# Designing a minibinder against shikimate kinase

A leucine on one helix of bacterial shikimate kinase sits in a small nonpolar patch bordered by charged side chains. Here a 91-residue minibinder is mutated against that site, with each round built on the running best and compared with it. Every structure, and every gain, loss or tie, is a computed estimate rather than a measurement.

The target: MRIVLVGYRGCGKSTVGRLLAERLGLPFYDTDVLIGEHSGRTVRQIVDEGGWDEFRALERRVIADLPRERSVVALGGGAVLDRANVEALEADGFFVWLTAGTDIILERLAADENSVEQRPPLAEDGIRDEVERLLRERLPVYRLVADLAIDTSERSAGELAEMIAEFADRRLSIREACPQSGG

The starting binder: MDWIDPFKKAFKKVVNSSSKESDEDYLLGEVLVKKGDRTLKIDTYYNPKEKILTIETTPDGEEAELEVEGFTEEHFEYLERYIEKVIRYFL

Structure prediction before any mutation:
């Protein structure tokens, strides 16, 4: 089983994912990092040179080539918008949506200098409107792909990793006897 | 032909009927699955005013509900996979 973290950028997928993988003794894969490593370029460079179409093509390839093993995977915020990516992970994936409100995402993006360098910059007065719009547009997809939704507003990354690890342990114990559960 | 196509047709009728004045949930479709004595009913509703899709699942009479805000026609592929997953969990 692969634990697949989904959600908008700034929701804490990489931080939570790394801590969760460490706790479980599993490999951690961050798809945005892998795209950068495979291409030798930042997201901004890829988009400037070949557009979003090139980035999405690289993303599909990275996701398709992920090792088929027990692991923690942090998906880029737009990855689930391509159904091929969901299909590649769905057979053995347990999808966890890390939810956050606009104010929380904006606060975390302001604190994370790497997120600015990995994407084309936005006008400061437009970033809130863009986050709200993209969240609203993506919410139906996140909601429909997720097996579990966890709110990140009032918990540390360590607490979130602990909670997900406990859910994963219960799911694995149940799956040894009957490997499926409804919501 | 895709089992979801009647749901898409119902959605288009609801959206195109100018029903924005009525704040009501419209049934898009129903899936009923039986396995021995066990039953699963999945009812899908849409409120065009609020743009909320509601999925009611009733495994063996116990109701559960999922609301999807901002649902549009482009999300039907995700809805189809969600319902298929619910059925697989039941079977």
């Amino acid at each position: 089983m692969r634990i697949v973290l989904v959600g908008y950028r700034g929701c804490g997928k990489s931080t939570v994912g790394r801590l969760l993988a460490e706790r479980l003794g599993l490999p951690f894969y961050d798809t945005d990092v892998l795209i950068g490593e495979h291409s030798g370029r930042t997201v901004r460079q890829i988009v400037d040179e070949g557009g979003w179409d090139e980035f999405r093509a690289l993303e599909r390839r990275v996701i398709a080539d992920l090792p088929r093993e027990r692991s923690v995977v942090a998906l880029g915020g737009g990855a689930v918008l391509d159904r091929a990516n969901v299909e590649a992970l769905e057979a053995d994936g347990f999808f966890v949506w890390l939810t956050a409100g606009t104010d929380i995402i904006l606060e975390r993006l302001a604190a994370d200098e790497n997120s600015v360098e990995q994407r084309p910059p936005l006008a400061e007065d437009g970033i809130r409107d863009e986050v709200e719009r993209l969240l609203r547009e993506r919410l139906p997809v996140y909601r429909l792909v997720a097996d579990l939704a966890i709110d990140t507003s009032e918990r540390s990354a360590g607490e979130l990793a602990e909670m997900i690890a406990e859910f994963a342990d219960r799911r694995l114990s149940i799956r040894e006897a009957c490997p499926q559960s409804g919501g | 032909m895709d089992w979801i196509d009647p749901f898409k047709k119902a959605f288009k009728k609801v959206v195109n009927s100018s029903s924005k004045e009525s704040d009501e949930d419209y049934l898009l479709g129903e899936v009923l699955v039986k396995k021995g004595d066990r039953t699963l009913k999945i009812d899908t509703y849409y409120n065009p005013k609020e743009k909320i899709l509601t999925i009611e699942t009733t495994p063996d009479g116990e109701e559960a509900e999922l609301e999807v805000e901002g649902f549009t026609e482009e999300h039907f592929e995700y809805l189809e996979r969600y319902i298929e997953k619910v059925i697989r969990y039941f079977l």

That leucine is the target's Leu144. The binder surrounds it with Val68 from its fourth strand, Phe71 from a loop, and Tyr78, Leu79 and Tyr82 from its second helix. The same helix forms salt bridges with the target's Arg83, Glu90 and Asp147.

## How does Leu66His + Phe71His + Leu79Gln fare?

It is predicted to bind much worse. Beforehand, the binder's Leu66 rests against the target's Arg143, while Phe71 and Leu79 cover the target's Leu144. With all three made more polar, the binder cannot be placed reliably. Lost hydrophobic packing is a likely cause, though no single mutation can be blamed.

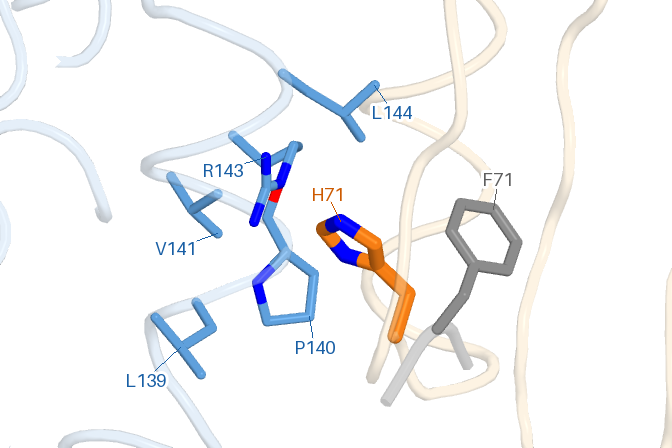
Phe71His, laid onto the earlier pose near the target's Pro140 and Leu144, with the old side chain gray, the new one orange and target residues blue. Here and below, any dashes link polar atoms that lie close in one sampled model; the discussion ignores those that don't recur across predictions.

## What does Arg81Trp + Tyr82Val + Tyr89Gln do?

The calculation disfavors it. Trp81 exchanges a salt bridge to the target's Glu90 for packing on the target's Arg83, Val86 and Val145. Val82 still touches the target's Leu144, but Gln89 loses the hydrogen bonds to the target's Asp147 and Arg171. The binder also shifts, so that Glu80 and Glu84 replace Glu77 as partners of the target's Arg83.

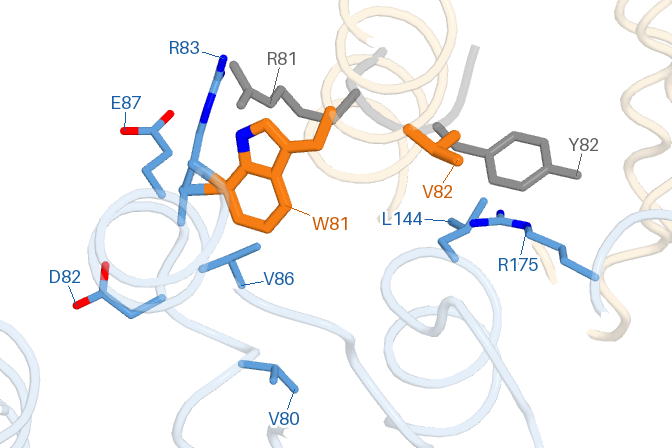
Arg81Trp and Tyr82Val with the target's Arg83, Val86, Glu87 and Leu144.

## What happens with Tyr78Asp?

Predicted binding is about the same. Asp78 keeps contact with the target's Val141 and Leu144 but gives up the tyrosine's other packing and its hydrogen bonds to the backbone of the target's Val80 and Leu81. The contacts do not explain why this costs so little.

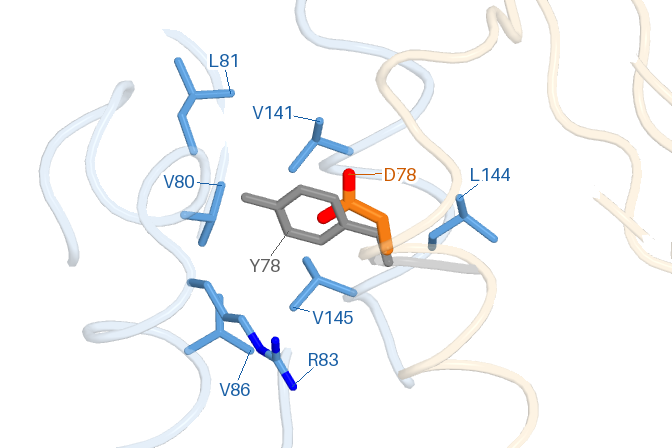
Tyr78Asp among the target's Val80, Leu81, Val141 and Leu144.

## What is the effect of His75Ile?

The predicted effect is strongly negative. His75, on the binder's second helix, lies against the target's Pro140, and with isoleucine there no dependable pose emerges. Perhaps a flat ring fits against the proline in a way a branched side chain cannot.

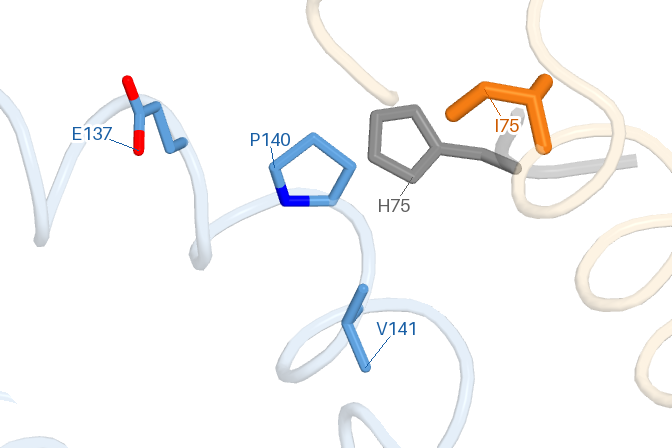
His75Ile, laid onto the earlier pose beside the target's Glu137, Pro140 and Val141.

## Where does Glu69Ile + Glu77Lys + Leu79Ile lead?

This variant is expected to be a much weaker binder. Originally, Glu69 grazes the target's Pro140, Glu77 pairs with its Arg83, and Leu79 touches its Leu144. The variant's placement is too uncertain to read. Repulsion between Lys77 and that arginine is plausible, but either isoleucine could contribute.

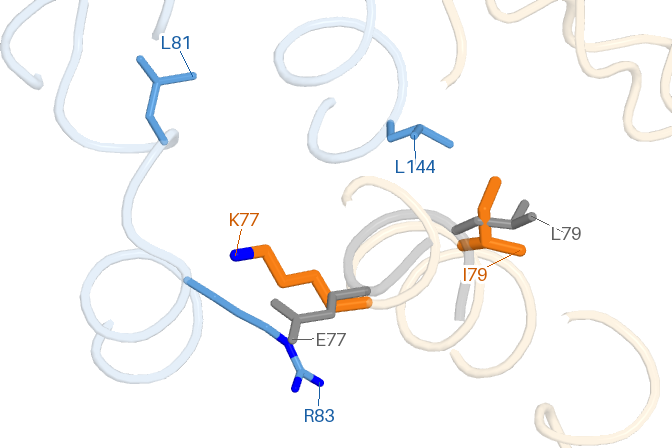
Glu77Lys and Leu79Ile with the target's Leu81, Arg83 and Leu144.

## How does Tyr82Arg compare?

It is predicted to strengthen binding and becomes the running best. Arg82 keeps the packing on the target's Leu144 and adds a hydrogen bond to the backbone of its Ala146. The binder's Lys85 also gains one to the backbone of the target's Gly93. Arginine probably suits this border because its hydrocarbon stem can cover the leucine while its tip reaches the polar loop beyond.

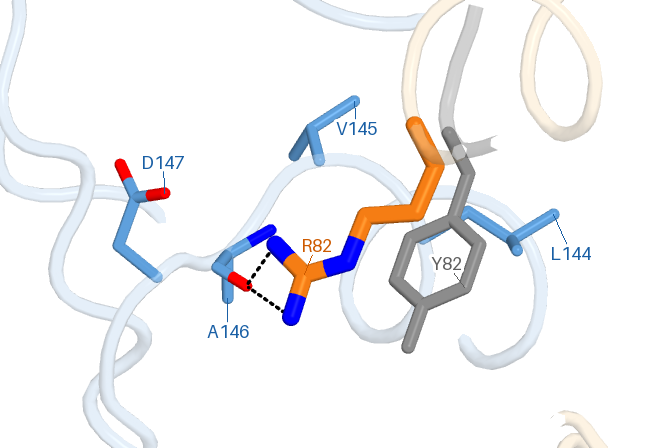
Tyr82Arg beside the target's Leu144, Ala146 and Asp147.

## What about Glu21Tyr?

The calculation is essentially indifferent. Neither side chain at this binder loop position makes lasting contact with the target, and the mutation is not kept.

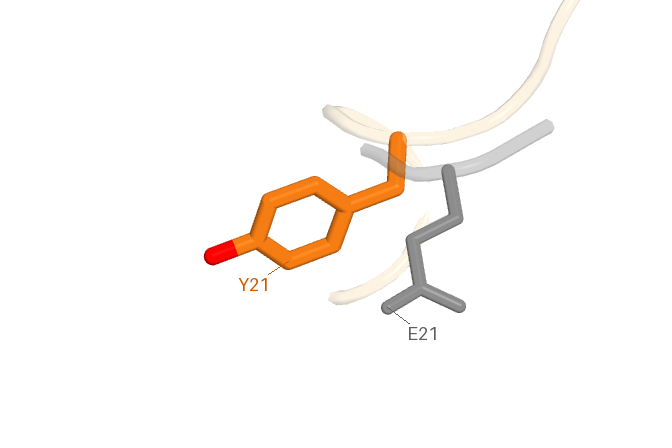
Glu21Tyr, with no target residue close enough to draw.

## What comes of Tyr89Glu?

The predicted effect is neutral. Tyr89, on the binder's second helix, leans on the target's Arg171. Glu89 forms salt bridges with that residue and the target's Arg175, but also sits near the target's Asp147, so attraction and repulsion may cancel.

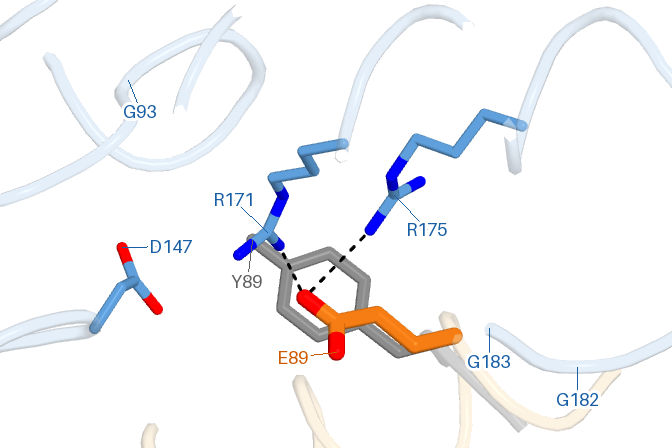
Tyr89Glu with the target's Asp147, Arg171 and Arg175.

## And Tyr89Ile?

Predicted binding again hardly moves. Ile89 only brushes the target's Arg171, suggesting that the tyrosine's packing there contributes little. The running best keeps Tyr89.

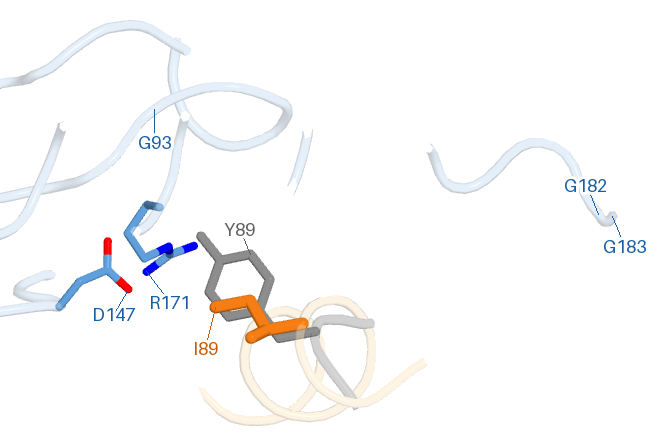
Tyr89Ile near the target's Asp147 and Arg171.

## What does Glu67Pro + Glu77Asp + Arg81Leu do?

The calculation favors it, and all three mutations join Arg82 in the running best. Pro67, like the glutamate before it, scarcely reaches the target's Arg143, and Asp77 preserves the salt bridge to the target's Arg83. The binder's new Leu81 trades salt bridges with the target's Glu87 and Glu90 for packing on its Arg83, Val86 and Glu87.

A compact nonpolar side chain may suit that valine and the stems of its charged neighbors, although the gain belongs to the trio as a whole.

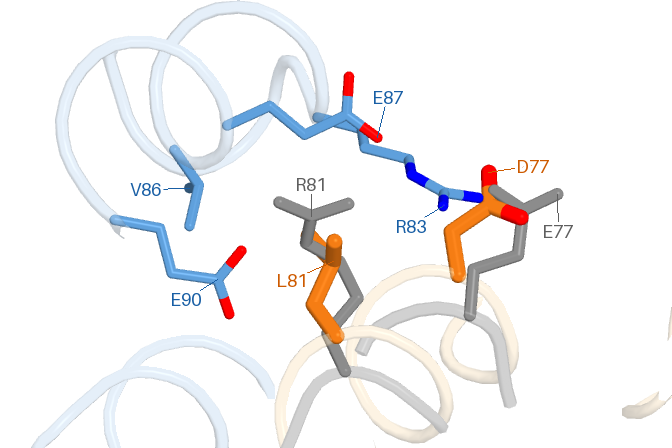
Arg81Leu and Glu77Asp with the target's Arg83, Val86, Glu87 and Glu90.

## How does Leu66Asp + Arg82Lys + Tyr89Phe fare?

It is predicted to bind worse. Asp66 loses the leucine's contact with the target's Arg143, despite its complementary charge. Lys82 retains the contacts with the target's Leu144 and Ala146 but lacks the salt bridge that Arg82 now makes to the target's Asp147. Phe89 packs on the target's Arg171 instead of its Ser181. Either lost contact, at position 66 or 82, could explain the decline.

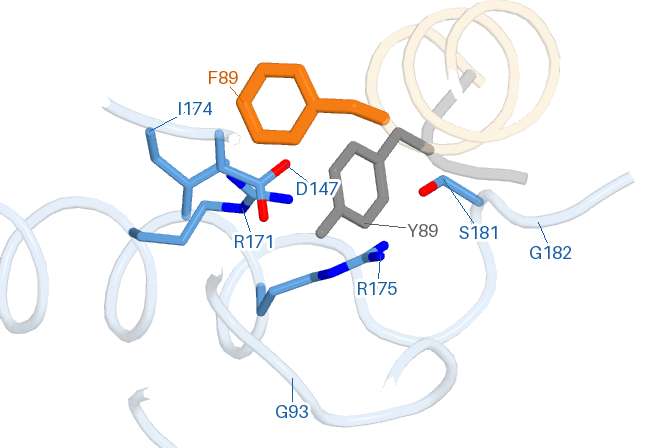
Tyr89Phe near the target's Arg171 and Ser181.

## What follows from Phe71Leu?

This mutation is predicted to weaken binding. Where the ring packs on the target's Leu144, the smaller Leu71 only skims it and the target's Pro140. The binder's Val68 and Arg82 also lose touch with Leu144, and Arg82 loses its salt bridge. New contacts, including a backbone hydrogen bond from the binder's Pro67 to the target's Arg143, do not appear to compensate. The ring seems to support the whole cluster.

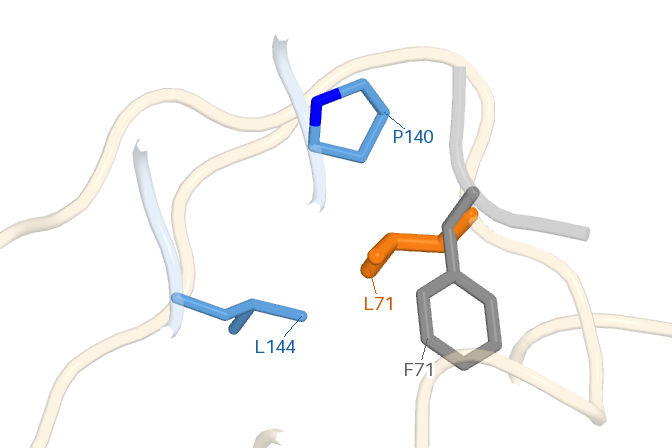
Phe71Leu with the target's Pro140 and Leu144.

## What happens with Leu66Arg + Glu69Asp + Arg82Glu?

The calculation strongly disfavors it. Arg66 still packs on the target's Arg143, and Asp69 remains marginal to its Pro140. Glu82 keeps only a faint contact with the target's Leu144 and loses the bonds to its Ala146 and Asp147. The pose moves, and the binder's Lys85 lets go of the target's Gly93. Unfavorable charges at positions 66 and 82 may both play a part.

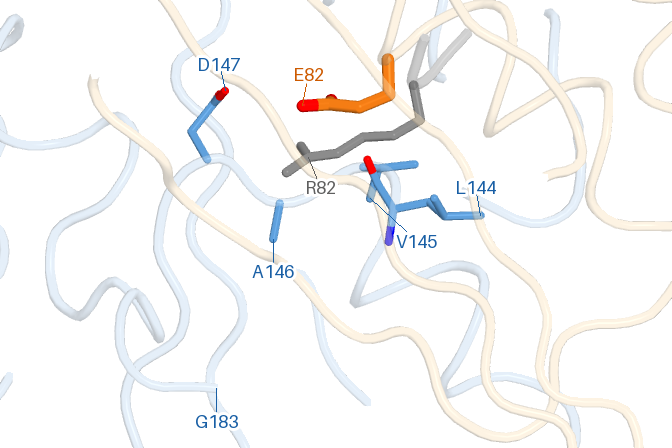
Arg82Glu beside the target's Leu144, Ala146 and Asp147.

## How does Leu81Ser + Arg88His + Tyr89Asn compare?

A much weaker binder is expected. In the running best, the binder's Leu81 packs around the target's Val86, Arg88 pairs with the target's Glu90, and Tyr89 touches the target's Ser181. With three shorter side chains, no trustworthy pose is found. Position 89 has tolerated other changes, so suspicion falls more on 81 and 88.

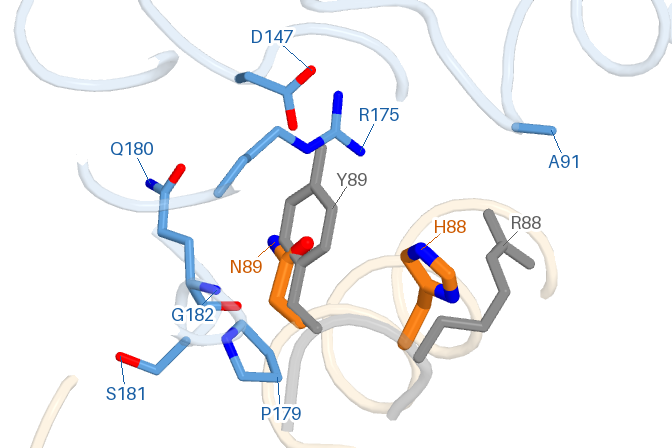
Tyr89Asn and Arg88His, laid onto the earlier pose near the target's Asp147, Arg175 and Ser181.

## What is the effect of Tyr78Phe?

Predicted binding is little changed, and the tyrosine stays. Phe78 keeps most of the packing but, lacking a hydroxyl, cannot hydrogen bond to the backbone of the target's Val80 and Leu81. Together with Tyr78Asp, this suggests those bonds are dispensable.

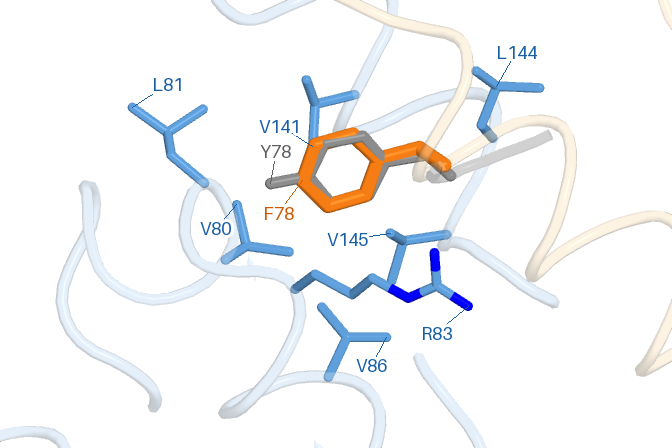
Tyr78Phe among the target's Val80, Leu81, Val141 and Leu144.

## Where does Asp77Ser + Lys85Arg + Arg88Glu lead?

The predicted effect is negative. Ser77 loses the salt bridge to the target's Arg83, and Glu88 loses the one to its Glu90. Arg85 keeps the links to the target's Gly93 and Asp147 and adds contacts with its Phe95 and Val145, but approaches the like-charged Arg171. The binder's Arg82 swaps its salt bridge for a hydrogen bond to the backbone of the target's Arg143. Poorer charge pairing overall is a reasonable explanation.

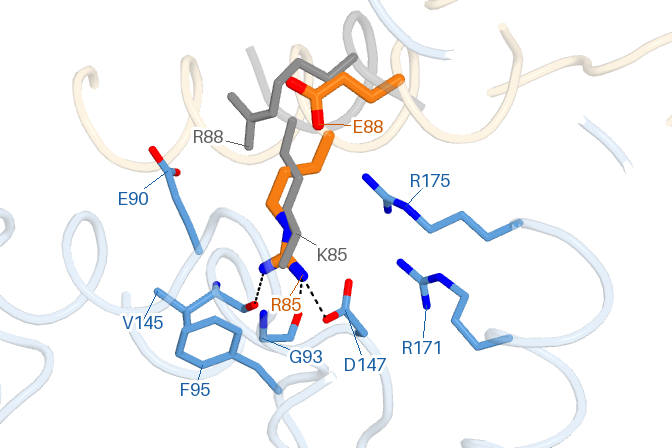
Lys85Arg and Arg88Glu with the target's Glu90, Phe95, Asp147 and Arg171.

## What does this target want from a binder?

The overall best carries Glu67Pro + Glu77Asp + Arg81Leu + Tyr82Arg. It is predicted to bind much better than the starting design, with a confidently modelled interface.

Its sequence: MDWIDPFKKAFKKVVNSSSKESDEDYLLGEVLVKKGDRTLKIDTYYNPKEKILTIETTPDGEEAELPVEGFTEEHFDYLELRIEKVIRYFL

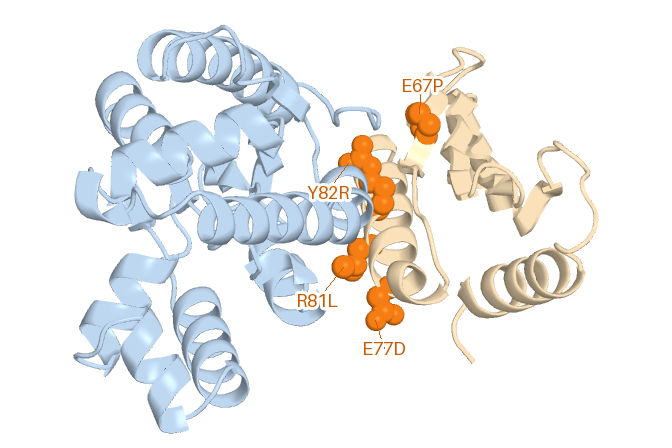
The final complex, with the target pale blue, the binder pale orange and side chains that differ from the start as orange spheres.

The predictions favor a nonpolar center over the target's Pro140, Arg143 and Leu144. The clearest preferences in the binder are phenylalanine at 71, histidine at 75 and arginine at 82, which links that center to the target's Ala146 and Asp147. Leu66, Val68 and Leu81 supply further packing.

Around the rim, the favored design has acidic side chains at 77 and 80 for the target's Arg83, Lys85 for its Asp147, and Arg88 for its Glu90, though these were never tested singly. Binder positions 78 and 89 accept quite different side chains.

The calculations argue against a smaller side chain such as leucine at 71, and against isoleucine at 75. With less certainty, since the mutations came in groups, they also discourage polar replacements for the packing leucines and charge reversals at 77, 82 or 88.